Nanobody mutations against a Rugosimonospora DUF4258 domain-containing protein

The target is a DUF4258 domain-containing protein from Rugosimonospora: MRRHRRMVGNIIQERLARLSELSRSELEQQLGLPAEHLVMGEDQRPYLMTSVLMRRPDGSIWAHVYVATGGWDEVEPVIRSAALIR

The starting nanobody, numbered sequentially along its chain, is: QVQLQESGGGLVQAGGSLRLSCAASGRTSVIKHVGWFRQAPGKEREFVAAIRLSDGSTKYVDSVKGRFTISRDNSKNTVYLEMNSLKPEDTAVYYCGAILVPFLPPSREEFYHYWGQGTQVTVSS

Backbone model:
Amino acid sequence: MRRHRRMVGNIIQERLARLSELSRSELEQQLGLPAEHLVMGEDQRPYLMTSVLMRRPDGSIWAHVYVATGGWDEVEPVIRSAALIR
Amino acid sequence: QVQLQESGGGLVQAGGSLRLSCAASGRTSVIKHVGWFRQAPGKEREFVAAIRLSDGSTKYVDSVKGRFTISRDNSKNTVYLEMNSLKPEDTAVYYCGAILVPFLPPSREEFYHYWGQGTQVTVSS
């Protein structure tokens, strides 16, 4: 689990880095539109990663990135959230 | 984006019934789960029921099992909460919410991406 979480965390961080490169206009076009990616882990297993961009009441735009860990573990996805525009 | 609108709240005597509606508009095709939560004054928002739109599977908090039924009308983009045998402790503002990611569990409020404004349900003794 710890080695697995670190690997998944790195996958998520790469997605967050790509999202942080987008302009405000590009981010606003993706608000509320889930984006799915199938990413191959270092363990040679596929991971479904979904990102959702949401605006908070204060006007900031946040990315929420979720990774299913496969099988029947929908109850415990790996999650990271980050502000992209404050 | 998605907008959610609750309706059907009101004042009812204990033992009575109400049907709440959650109408979805906008980009409704992205919605994967719809859930109902409720919040009484001074309390945290509490899970009540949810429906997975892909297959109609449902989940309920124990205190409402057998009394409440969640259902959907696909043609109207609307989810219903049929509430029967209402008790004073069911008094709360009821909120519907939407989850956009299919593998997220519906009983945890932090996973909801959109919320309606709420509808008041008051059950008098």

Every structure and outcome here is computed, and none is measured.

Candidate 1. The L104P+R108Q mutations greatly reduce predicted affinity for the target. In the starting design, L104 of CDR3 rests against the target's Y66 and P77, while R108 has no lasting partner. The mutant cannot be placed reliably. Proline shortens the side chain and constrains the backbone, so it is the likelier cause. The starting design remains the incumbent.

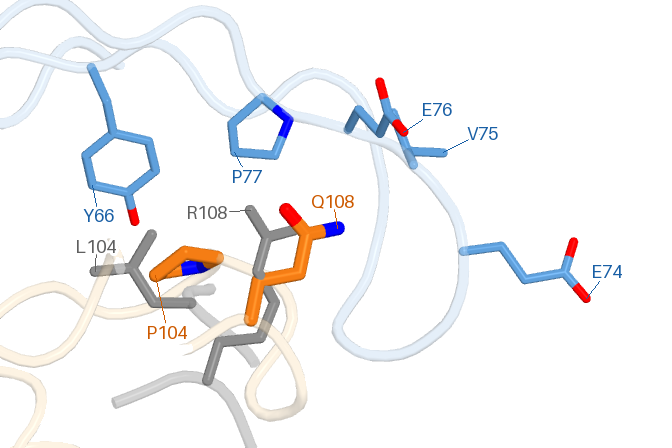
L104P+R108Q near target Y66, E76 and P77, with old side chains gray, new ones orange and target residues blue. Throughout, dashed lines are the polar contacts of just the one model drawn; the text goes by what most predictions agree on, which may be fewer bonds.

Candidate 2. For V34M+P102L+F111Y, predicted binding is higher. In CDR3, Y111 keeps the phenylalanine's contact with target P77 and I79, and its hydroxyl adds a hydrogen bond to target E76. L102 reaches target L48, which the proline did not, although the binder's F103 loses target Y66 and V67. CDR1 position 34 stays out of contact. Either new interaction could help, and all three mutations enter the incumbent.

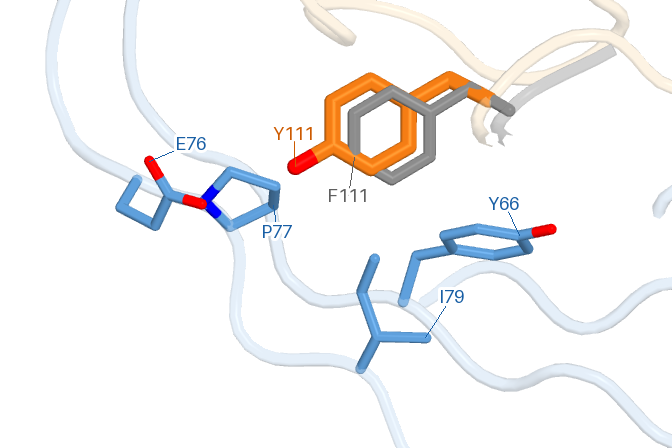
F111Y with target Y66, E76, P77 and I79.

Candidate 3. When R27I+P105S is introduced, the modelled complex is tighter. I27 in CDR1 meets target L33 as the arginine did, plausibly a better match for a nonpolar neighbor. S105 gives up the proline's faint contact with target D73 and P77. The binder's F103 regains target Y66 and V67 while its L102 leaves target L48, suggesting that CDR3 resettles. This becomes the incumbent.

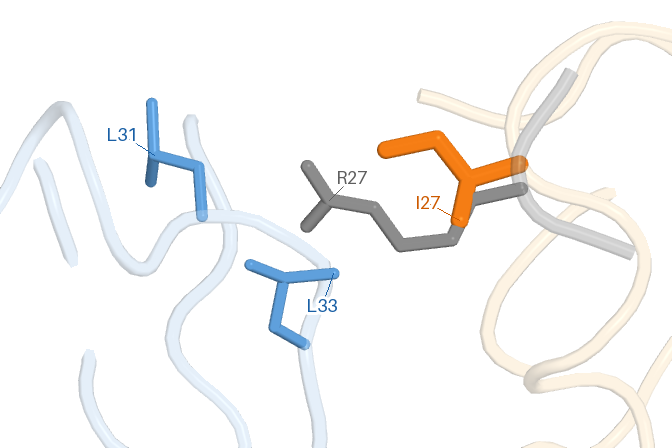
R27I with target L31 and L33.

Candidate 4. As far as predicted binding goes, V30T+F103Y+H113F is strongly detrimental. The incumbent's F103 lies among target L48, Y66, V67, A68 and P77. Tyrosine gains hydrogen bonds to target T50 and the nearby backbone but loses P77. F113 still touches target V52 and M54 but cannot make the histidine's hydrogen bond to Y66. T30 keeps target P34, while the binder's L100 loses target G32. New hydrogen bonds do not guarantee a better design, and the incumbent stays.

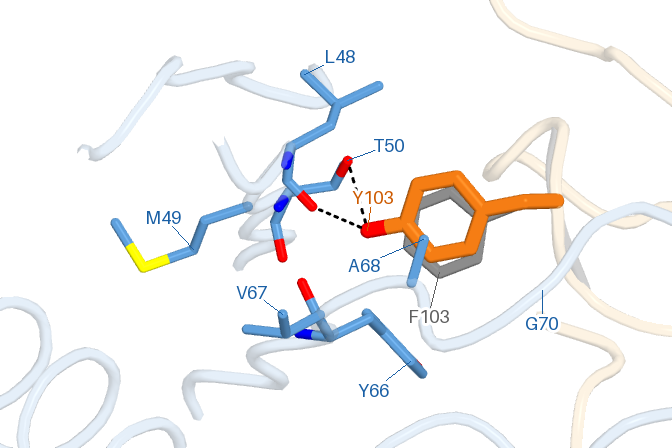
F103Y with target L48, T50, Y66, V67 and A68.

Candidate 5. Here is the prediction for F103Y+L104V+R108H: binding is sharply down. Y103 retains only target L48 and A68, losing Y66, V67 and P77. V104 keeps the leucine's partners, and H108 grazes target E76 as the arginine did. The added hydroxyl may stop ring 103 from seating in its largely nonpolar site. None of these mutations is kept.

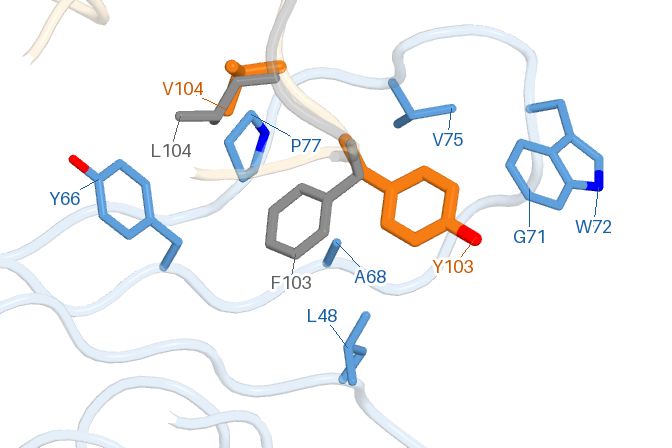
F103Y+L104V with target L48, Y66, A68 and P77.

Candidate 6. Against the target, the L104Y+H113V form is predicted to perform far worse than the incumbent, and it is dropped. Both original residues touch target Y66, the leucine through nonpolar contact and the histidine through a hydrogen bond. The model finds no trustworthy arrangement for the mutant. Tyrosine may crowd position 104, and valine has no polar group to replace the histidine's.

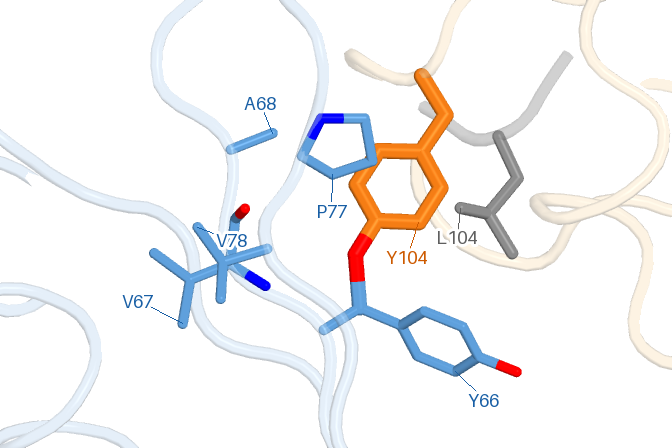
L104Y with target Y66, V67, A68 and P77.

Candidate 7. The L100F+R108Y+Y111F mutations reduce predicted affinity. F100 keeps target G32 but loses P34, and the binder's H113 loses target M54. In exchange, Y108 and F111 reach target V75, the binder's L102 and F103 meet target W72, and F103 forms a backbone hydrogen bond with target D73. This shift toward the target's W72–V75 stretch apparently fails to repay the losses, and the incumbent holds.

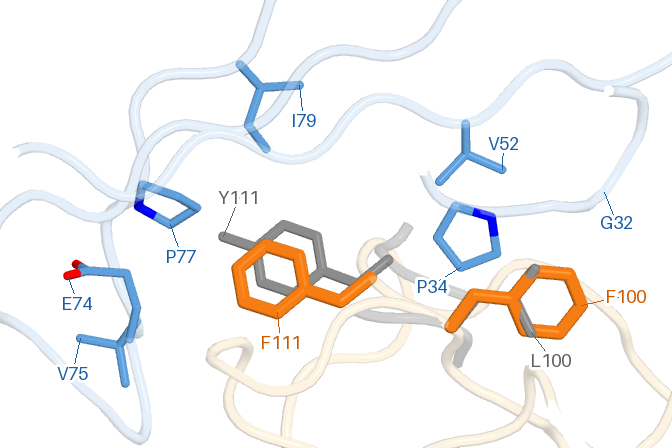
L100F+Y111F with target G32, P34, V75, P77 and I79.

Candidate 8. For F103I+H113F, predicted binding is much lower, so the incumbent is unchanged. No dependable bound structure emerges. Isoleucine is hydrophobic but lacks the flat ring that spans target L48 to P77, and F113 again removes the hydrogen bond to target Y66. Either loss could be responsible.

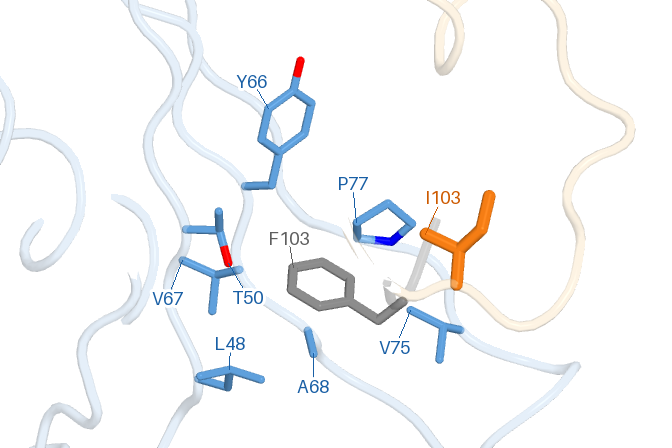
F103I laid onto the incumbent's pose, with target L48, Y66, A68 and P77.

Candidate 9. When V101I+F103W+H113F is introduced, the modelled complex is far weaker. I101 keeps the valine's contact with target T50 and Y66, and W103 keeps all the phenylalanine's partners while adding target V75. F113 trades the hydrogen bond to target Y66 for contact with H64, and the binder's L100 loses target G32. Those losses may matter, but the contacts do not explain so large a fall. The incumbent stays.

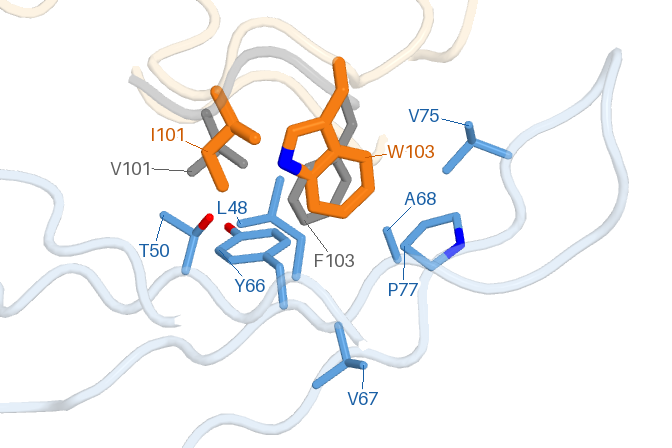
V101I+F103W with target L48, T50, Y66, V75 and P77.

Candidate 10. In terms of computed binding, Y111F+Y114S is detrimental and is not adopted. F111 covers target P77 and I79 just as the tyrosine does, whose hydrogen bond to E76 is already absent in the incumbent. S114 loses the ring's contact with target M54, and the neighboring H113 loses M54 too. Uncovering this methionine is the more visible cost, though the missing hydroxyl at 111 may contribute.

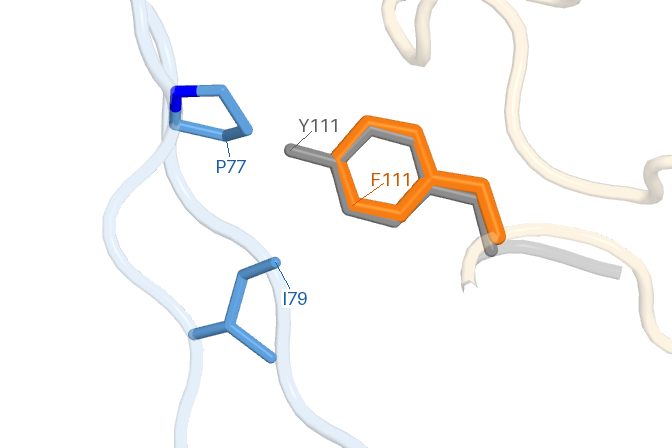
Y111F with target P77 and I79.

Candidate 11. The call for R108Y+Y111G+Y114V is that predicted binding is far down. R108 only skims target E76, but the other two mutations remove the rings covering target P77, I79 and M54. The complex can no longer be modelled with confidence, plausibly because so much nonpolar surface is gone. The incumbent stands.

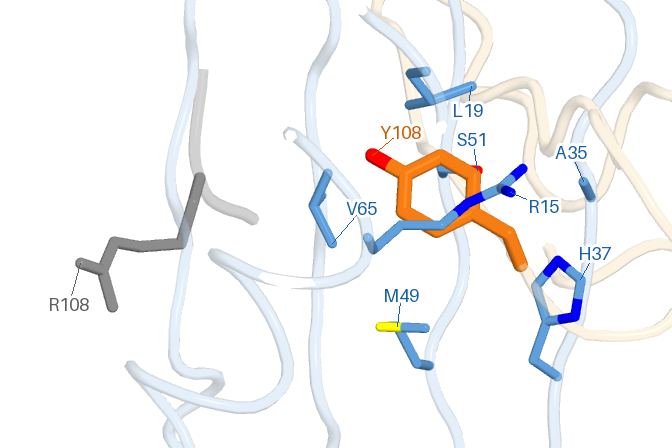
R108Y laid onto the incumbent's pose, with target R15, L19, H37 and M49.

Candidate 12. The F103Y+L104D form is expected to bind far worse than the incumbent and is set aside. Its position on the target is uncertain. Both original side chains lie against target Y66 and P77, and putting a hydroxyl and a charge there probably costs them contact with water without offering enough in return.

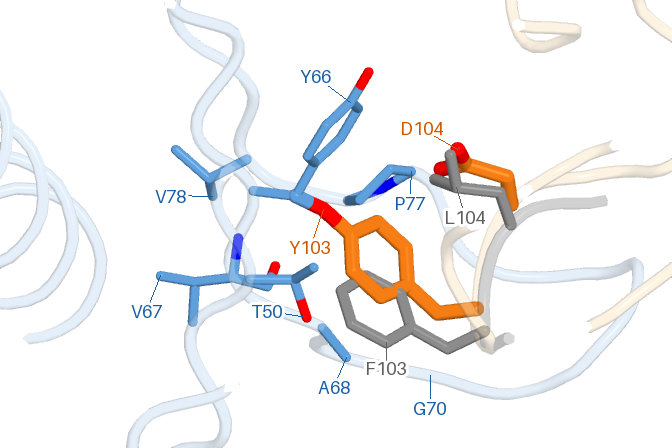
F103Y+L104D with target T50, Y66, A68 and P77.

Candidate 13. The V101I+F103M+Y111W mutations greatly reduce predicted affinity, leaving the incumbent in place. The original residues cover the target from T50 and Y66 across to I79, whereas the mutant has no reliable binding mode. All the replacements are hydrophobic, which suggests that shape matters too: methionine is flexible where phenylalanine is rigid, and the other two add bulk.

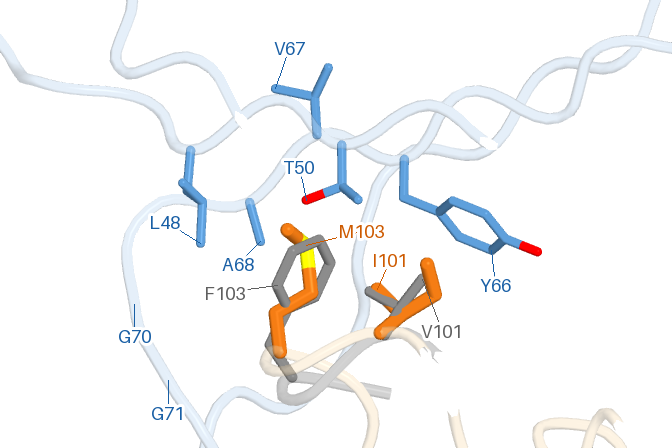
V101I+F103M with target L48, T50, Y66 and A68.

Candidate 14. For V30G+L104P+Y111Q, computed binding is much lower. Glycine removes the CDR1 side chain that touches target P34, while proline and glutamine replace residues that share target P77. The model cannot settle on a complex, perhaps because several nonpolar contacts weaken together. Nothing is carried forward.

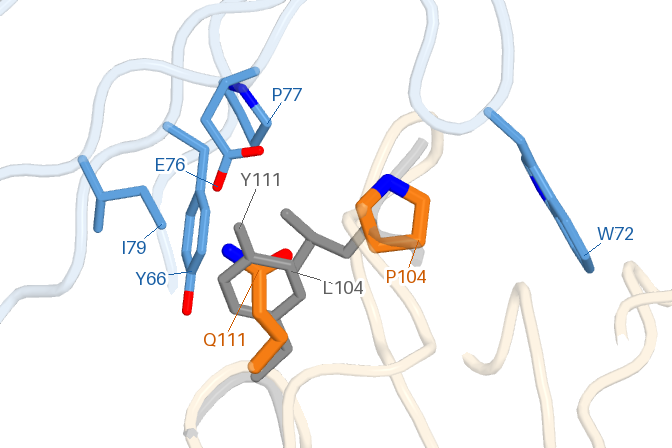
L104P+Y111Q with target Y66, E76, P77 and I79.

Candidate 15. With L100I+L104F, the predicted complex is far weaker, and the incumbent remains. L100 normally meets target G32 and P34, and L104 meets Y66 and P77, but the mutant's placement is too doubtful to read contacts from. Branching nearer the backbone at 100, or a ring at 104, may spoil the fit despite preserving hydrophobicity.

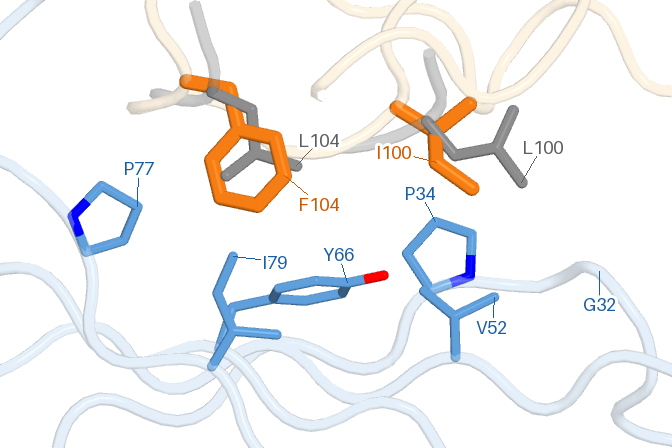
L100I+L104F with target G32, P34, Y66 and P77.

Candidate 16. As far as predicted binding goes, I27S+R52D is beneficial. S27 only brushes target L33, where isoleucine made fuller contact. In CDR2, the binder's R52 leans on target W72, whereas D52 has no regular partner. The contacts do not explain the gain, though they suggest that neither interaction is essential. Both mutations enter the incumbent.

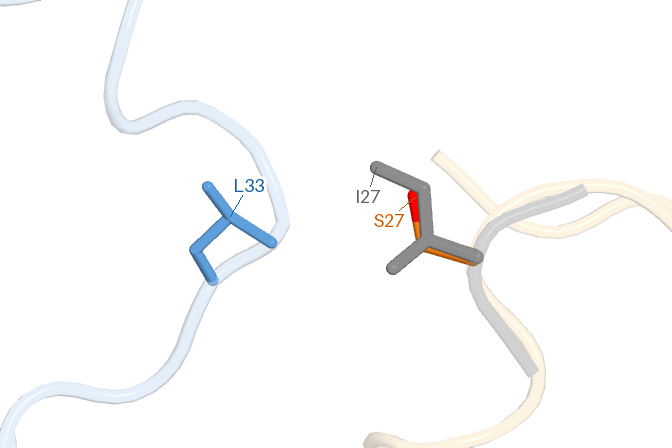
I27S with target L33.

Candidate 17. The prediction for F103I+Y114A is that binding is steeply down. I103 keeps target A68 and P77 but loses L48, Y66 and V67, while A114 no longer reaches target M54. The smaller side chains seem to leave both patches underfilled, and the incumbent is retained.

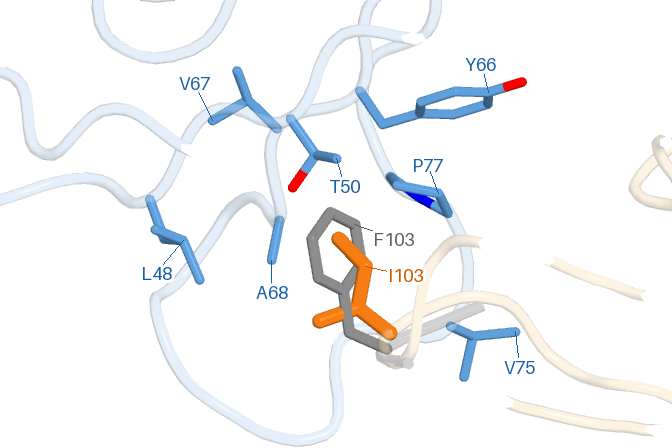
F103I with target L48, Y66, V67, A68 and P77.

The best design is candidate 16, predicted to bind far better than the start and modelled with a confident interface. It carries R27S+V34M+R52D+P102L+P105S+F111Y: QVQLQESGGGLVQAGGSLRLSCAASGSTSVIKHMGWFRQAPGKEREFVAAIDLSDGSTKYVDSVKGRFTISRDNSKNTVYLEMNSLKPEDTAVYYCGAILVLFLSPSREEYYHYWGQGTQVTVSS

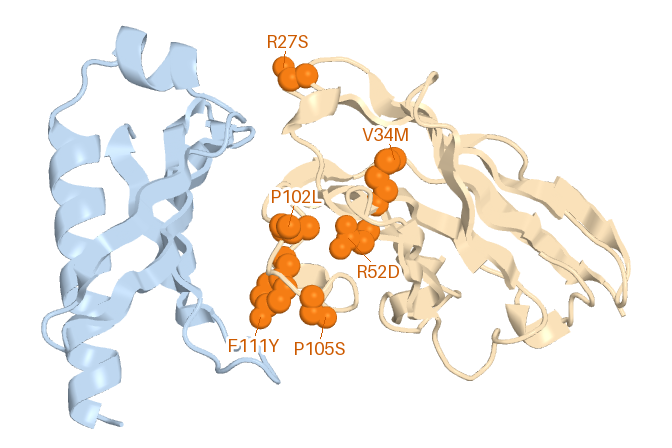
The final complex, with the target pale blue, the binder pale orange and side chains that differ from the start as orange spheres.

The predictions favor a binder whose CDR3 lays closely fitting nonpolar side chains across the target's strands. At the center, they favor F103 against target L48, Y66, V67, A68 and P77, flanked by V101 on target T50 and Y66 and by L104 on Y66 and P77. H113 combines contact with target V52 and M54 with a hydrogen bond to Y66. Aromatic rings suit position 111, preferably tyrosine, over target P77 and I79, and position 114 over target M54. The binder's V30 and L100 supply aliphatic contact with the target loop at G32 and P34.

The predictions argue against resizing or adding polarity at 103 and 104, removing the hydrogen-bonding group at 113, and shrinking 111 or 114. Every candidate that alters 103, 104 or 113 fares far worse, although each carries other mutations, so individual blame remains an inference. The predicted gains come from keeping that core, with tyrosine at 111, and varying the positions around it.